# Designing a minibinder against Cas2

The target is the CRISPR-associated endoribonuclease Cas2 from Chromatiaceae.

Target sequence: MAFYLVCFDITEDRARYRVGAALLDYGTRVQRSVFEIEVPSGAELERLREAISQELAEDDDCRFYALCKTCRRRSTDTNGERVAYLPAAVLI

Starting minibinder: NKEEELKFIRRKAKEFIEKLIDNGLDKLAEEFLEAFEKVVRKLRKTDSPEKQEKIVEKFKEIMKEFRKEIEEAKKN

The two are predicted to dock like this:
Amino acid sequence: MAFYLVCFDITEDRARYRVGAALLDYGTRVQRSVFEIEVPSGAELERLREAISQELAEDDDCRFYALCKTCRRRSTDTNGERVAYLPAAVLI
Amino acid sequence: NKEEELKFIRRKAKEFIEKLIDNGLDKLAEEFLEAFEKVVRKLRKTDSPEKQEKIVEKFKEIMKEFRKEIEEAKKN
Repeated sequence: MAFYLVCFDITEDRARYRVGAALLDYGTRVQRSVFEIEVPSGAELERLREAISQELAEDDDCRFYALCKTCRRRSTDTNGERVAYLPAAVLI
Repeated sequence: NKEEELKFIRRKAKEFIEKLIDNGLDKLAEEFLEAFEKVVRKLRKTDSPEKQEKIVEKFKEIMKEFRKEIEEAKKN
């Protein structure tokens, strides 16, 4: 499992939501154009990148920032609450 | 199987977004994503199984409301 912060700048609305839908397979939206995801393998990462790339116009951008365990453990919001992890939604 | 339940919730959200986009309801797609974000944020803030169950039930109610919106759009 590898963790990514995914940030994108996509102008066309339908493409933007299709990229969001693809990212929902692996994680959740945390801000309007920002997702936190966990990807189980490099093969799945490459498939995800390809699917997203097909939605991007020439001036669009989508970036994957890999976060190690140490960086994730130290990541907080402005209230000091932990971020950079996927919640246990299954508990609900 | 808790891992499968989490995948189920995210899969349902993905399906709703795709349906909203396919029906030209882009503004509703944004509203749904904002509602889902609030659900995820609330889940992060509690470990109580009772509170978590209530949060999931609210999400199911939200999905029912959006399902009605999709059906109304199909009639037009």

All structures and binding effects here are computed, and confirming them would take experiments.

1. What does L43F do to the starting design? The binder's L43, in helix 2, rests against the target's A89. The variant is a poorer predicted binder, so the starting design remains the incumbent. The model cannot place the phenylalanine with confidence, which leaves no dependable contacts to explain the result.

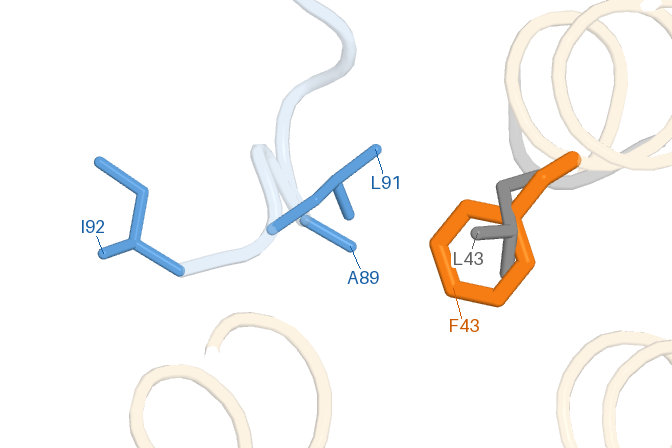
L43F near the target's A89, L91 and I92, with the old side chain in gray, the new one in orange and target residues in blue. The close-ups each come from a single predicted structure, whose polar contacts are dashed; the text counts only contacts that most of the models share.

2. How does F36L fare? F36, also in the binder's second helix, only grazes the target's L24. The mutation is predicted to be neutral and is not kept. Leucine grazes L24 too, and some contacts shift elsewhere. With so little contact to begin with, the aromatic ring seems to offer nothing here that leucine cannot.

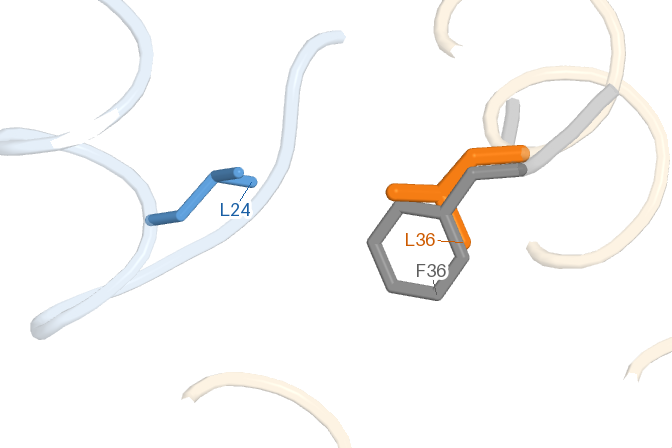
F36L beside the target's L24.

3. What happens when I21V/R44K go in together? In binder helix 1, I21 lies against the target's R14, Y17 and R18, and its backbone hydrogen-bonds to R14. In helix 2, R44 forms a salt bridge with the target's E36, hydrogen-bonds to the backbone of Y85, and leans on Y85 and P87. The pair is predicted to boost binding and becomes the incumbent. V21 keeps the packing but not the hydrogen bond, K44 keeps the Y85 and P87 contacts but not the salt bridge, and the binder's I17 now meets the target's Y17. The smaller side chains may let the helices settle more comfortably, though neither mutation can be credited alone.

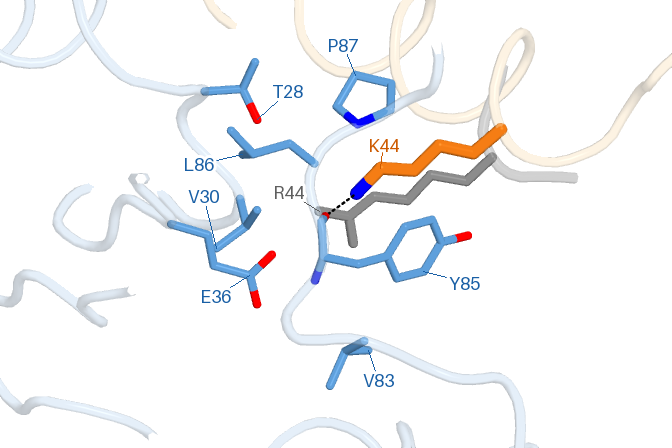
R44K among target residues including E36, Y85 and P87.

4. Does M63I change anything? M63 sits in binder helix 3 and has no lasting contact with the target. The variant scores below the incumbent. Isoleucine makes no lasting contact either, so the interface does not explain the drop. A stiffer, β-branched side chain may suit the binder's own helical fold less well.

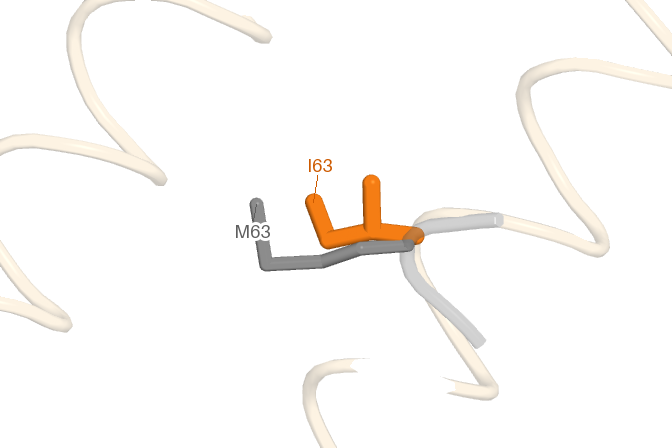
M63I, with no target residue close enough to draw.

5. What is the effect of D26F? D26, in binder helix 2, touches the target's D13 and Y17, which puts its negative charge close to that of D13. This variant is far superior by the score and takes over as the incumbent. The phenylalanine ring lies against the target's D13, R14 and Y17. The binder's V21 gains a backbone hydrogen bond to R14, while its I17 leaves the target's Y17. The mutation probably does double duty, removing a charge repulsion and covering the patch with a broad, flat surface.

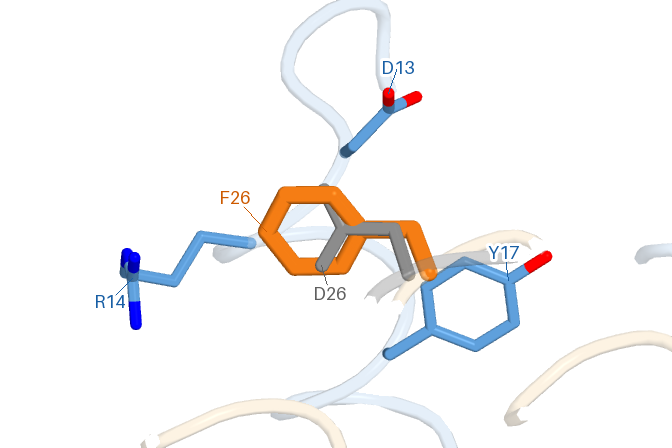
D26F against the target's D13, R14 and Y17.

6. And D22E? In the incumbent, D22 of binder helix 1 just brushes the target's R14. The variant scores level with the incumbent, which stays. Glutamate has the same charge and a longer reach, yet it too only brushes R14, so the extra carbon apparently finds nothing to do.

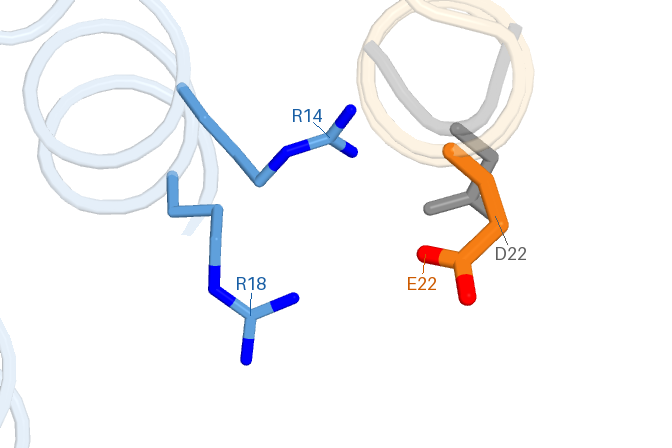
D22E near the target's R14 and R18.

7. How does the design respond to E30Q? E30, in binder helix 2, both packs against and hydrogen-bonds to the target's Y17, and it forms salt bridges with R29 and R32. The mutation is predicted to be strongly deleterious. Glutamine hardly reaches Y17, the salt bridges disappear, and the binder's R10 and K14 lose hydrogen bonds to the target backbone. Since glutamine is nearly the same shape as glutamate, the likely cause is the loss of a charged group that pairs with the arginines.

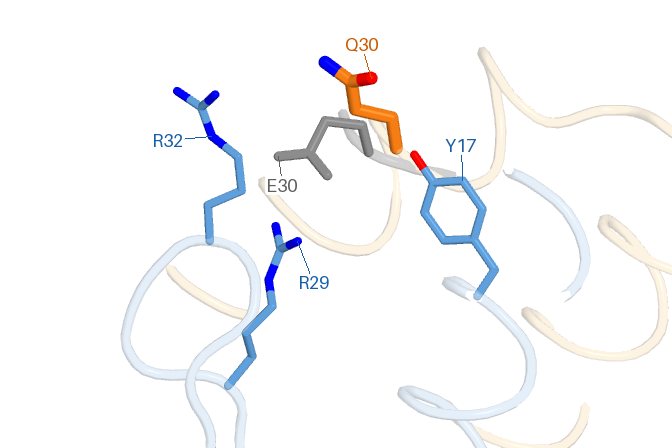
E30Q with the target's Y17, R29 and R32.

8. What about G24D? G24 lies in the loop between binder helices 1 and 2, at the very edge of contact with the target's R14. Predicted binding is essentially unchanged, and the glycine stays. The aspartate does form a salt bridge with R14. An exposed ion pair may gain little over contact with water, or the gain may be offset by giving up glycine's backbone freedom in a turn.

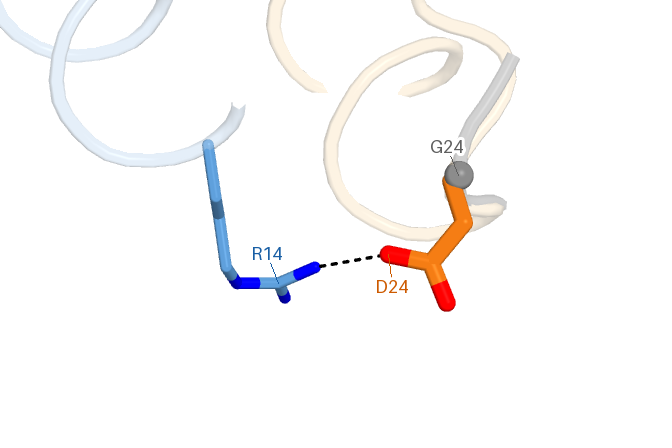
G24D next to the target's R14.

9. Where does F26Y/E37Q land? Both positions are in binder helix 2. F26 covers the target's D13, R14 and Y17, while E37 lies along R29 and forms a salt bridge with it. The variant is neither a better nor a poorer predicted binder and is set aside. Y26 covers the same residues as phenylalanine. Q37 hydrogen-bonds to the target's R29 and the backbone of V30, and packs against both. Nearby, the binder's D22 gains a salt bridge to R14 as V21 loses its hydrogen bond there. Both substitutions look tolerated, although opposing effects could be cancelling.

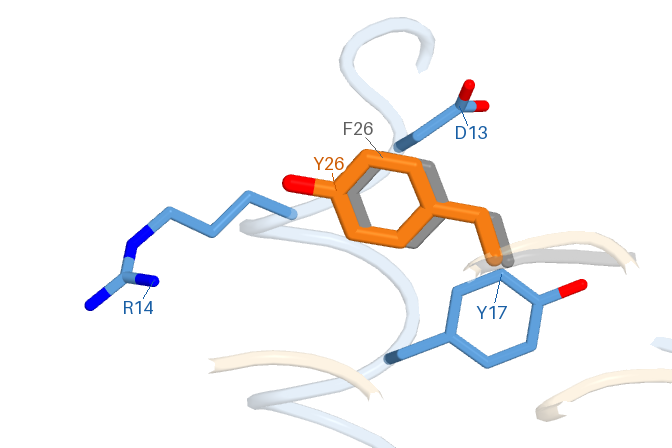
F26Y against the target's D13, R14 and Y17.

10. What comes of L20A? L20, in binder helix 1, makes no consistent contact with the target. The variant scores above the incumbent and replaces it. Alanine stays clear of the target as well, but the binder's F36 now packs against the target's L24, and K14 loses a hydrogen bond to the backbone of the target's A21. The effect is presumably indirect. A small, helix-favoring residue could let the binder's helices shift slightly, though the contacts do not settle the matter.

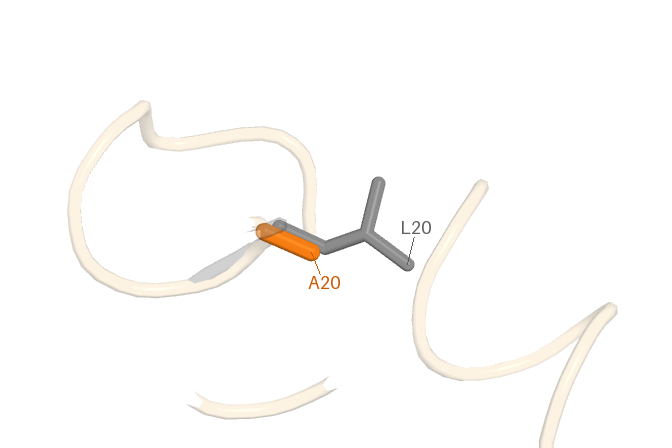
L20A, with no target residue near enough to be shown.

11. How does L33Q compare? L33, in binder helix 2, nestles against the target's Y17 and R29. The mutation is predicted to diminish binding and is dropped. Glutamine still touches R29 but loses Y17. A nonpolar side chain probably suits the tyrosine ring and the carbon stem of the arginine better than an amide, which is costly to take out of water.

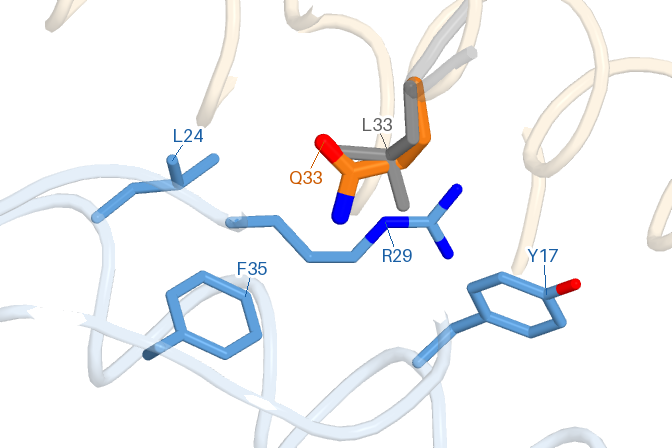
L33Q among the target's Y17, L24, R29 and F35.

12. What does A29L do? The binder's A29, one helical turn before L33, sets its methyl group against the target's Y17. This variant scores far below the incumbent. Leucine touches Y17 too, but the binder's V21 and E30 no longer pack against that ring, and K14 comes away from the target's L24. The larger side chain seems to act as a wedge, holding its neighbors off the surface.

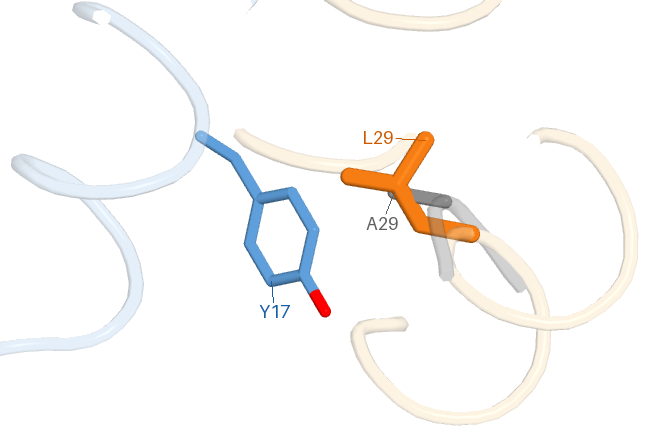
A29L beside the target's Y17.

13. What is the outcome for E30M? The binder's E30 still holds its hydrogen bond and packing with the target's Y17, along with its salt bridges to R29 and R32. The variant is a much poorer predicted binder. Methionine packs against Y17 but provides neither the hydrogen bond nor the salt bridges. Taken with E30Q, this suggests that filling the space is not enough without the carboxylate.

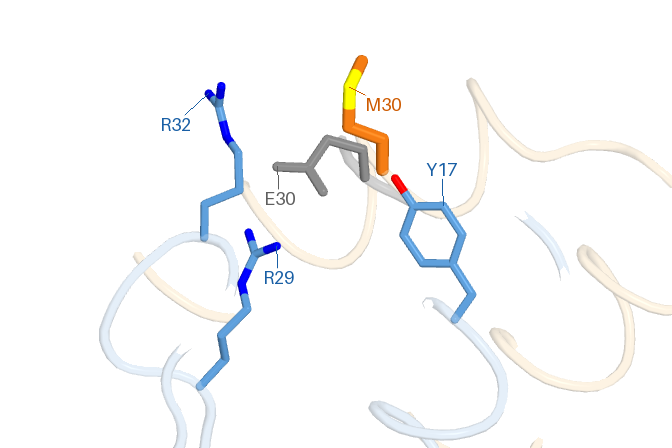
E30M with the target's Y17, R29 and R32.

14. How do E30D/Q52M fare as a pair? The binder's E30 links the target's Y17, R29 and R32, while Q52, in binder helix 3, skims the target's V90. The combination is far inferior by the score. D30 keeps the contacts with Y17 and the salt bridge to R29 but loses R32. M52 settles against the target's L91, and the binder's K44 and K45 gain contacts with L86 and E81, respectively. Every replacement at position 30 has lost the R32 salt bridge, so glutamate's reach may matter as well as its charge. Q52M could also share the blame.

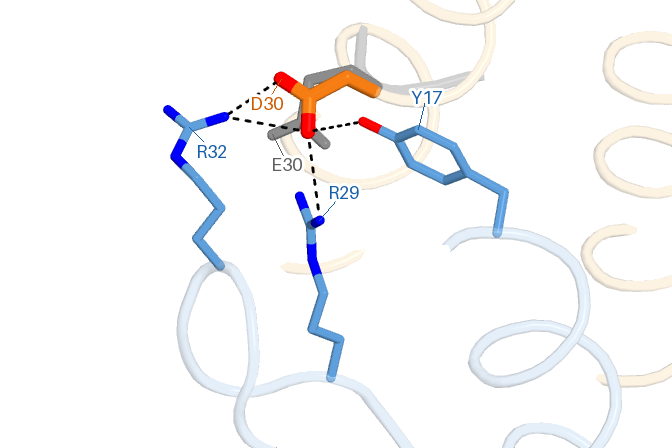
E30D with the target's Y17, R29 and R32.

15. What follows from R10I? R10, in binder helix 1, hydrogen-bonds to the backbone of the target's L24 and lies over G27. The mutation is predicted to be deleterious. Isoleucine contacts the target's V90 instead, and the binder's L6 and K7 pick up A89 and I92 in the same tail, while F36 loses the target's L24. These new contacts apparently do not make up for a long side chain that can donate a hydrogen bond to the target backbone.

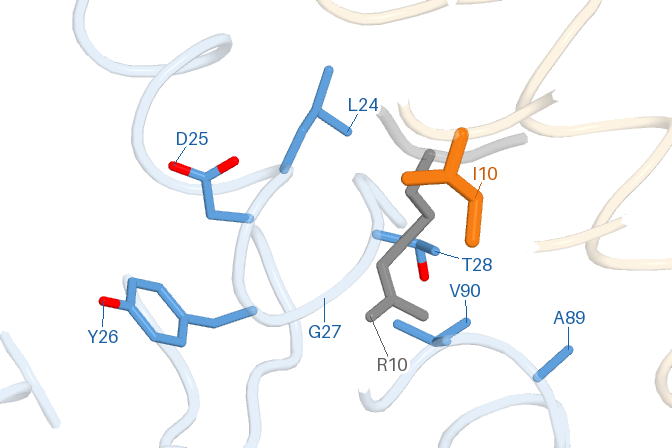
R10I near target residues including L24, G27 and V90.

16. And K14W? One turn further along binder helix 1, K14 stretches across the target's A21, L24 and D25 and forms a salt bridge with D25. The mutation is predicted to diminish binding sharply. Of those residues, tryptophan touches only A21. Lysine's flexible carbon chain and charged tip seem well matched to a nonpolar patch bordered by an acid, whereas the rigid ring neither follows that surface nor pairs with D25.

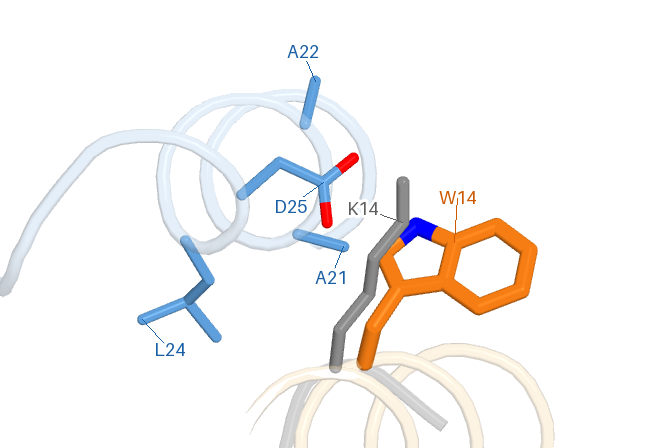
K14W by the target's A21, A22, L24 and D25.

17. What does L43F do in the current incumbent? Here the binder's L43, which touched the target's A89 in the starting design, has no steady partner on the target. This time the mutation is predicted to be beneficial, and the variant becomes the incumbent. F43 itself only grazes the target's P87, but the binder's K2 now hydrogen-bonds to the backbone of P87 and rests on A88. Meanwhile, F36 loses the target's L24, and K44 has fewer polar contacts. The gain may come from a different seating of the target's tail. The contrast with the first variant shows how a mutation's predicted effect can depend on the rest of the sequence.

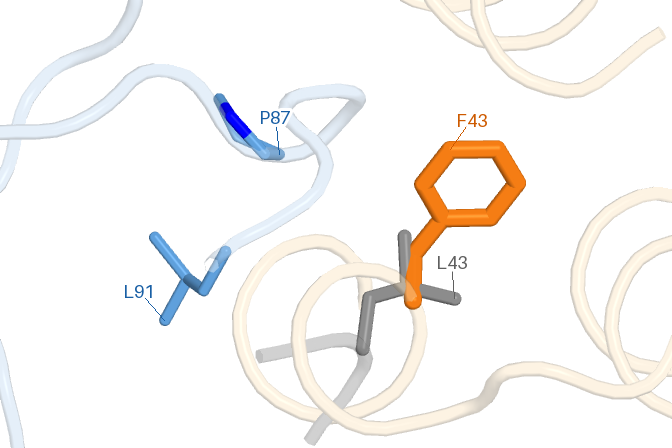
L43F near the target's P87 and L91.

The best design overall carries L20A/I21V/D26F/L43F/R44K. It scores far above the starting design, and its interface is modelled with confidence.

Final sequence: NKEEELKFIRRKAKEFIEKAVDNGLFKLAEEFLEAFEKVVRKFKKTDSPEKQEKIVEKFKEIMKEFRKEIEEAKKN

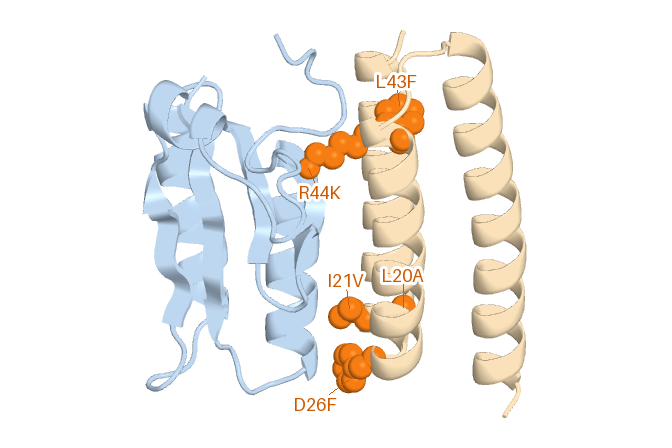
The final complex, with the target in pale blue, the binder in pale orange and the side chains that differ from the start as orange spheres.

So what does this target want from a binder? The predictions favor a close fit around its Y17. On the binder, that means an aromatic ring at position 26 to cover the target's D13, R14 and Y17, a small alanine at 29 and a nonpolar leucine at 33, with valine at 21 completing the pocket. They strongly favor glutamate at 30, where it hydrogen-bonds to Y17 and reaches both R29 and R32. The binder's E34 and E37 also pair with these arginines, although glutamine at 37 seems tolerated alongside Y26.

On binder helix 1, the predictions favor long, positively charged side chains: arginine at 10 for the target backbone at L24 and D25, and lysine at 14 for A21, L24 and the charge of D25. The binder's K2, L6, V40 and K44 gather around the target's P87, and K45 pairs with E81. Alanine at 20 and phenylalanine at 43 probably help indirectly, the latter only in the later background.

The predictions argue against an acid at binder position 26, bulk at 29, a polar residue at 33, isoleucine at 63, and nonpolar replacements at 10 or 14. Above all, they favor leaving E30 intact.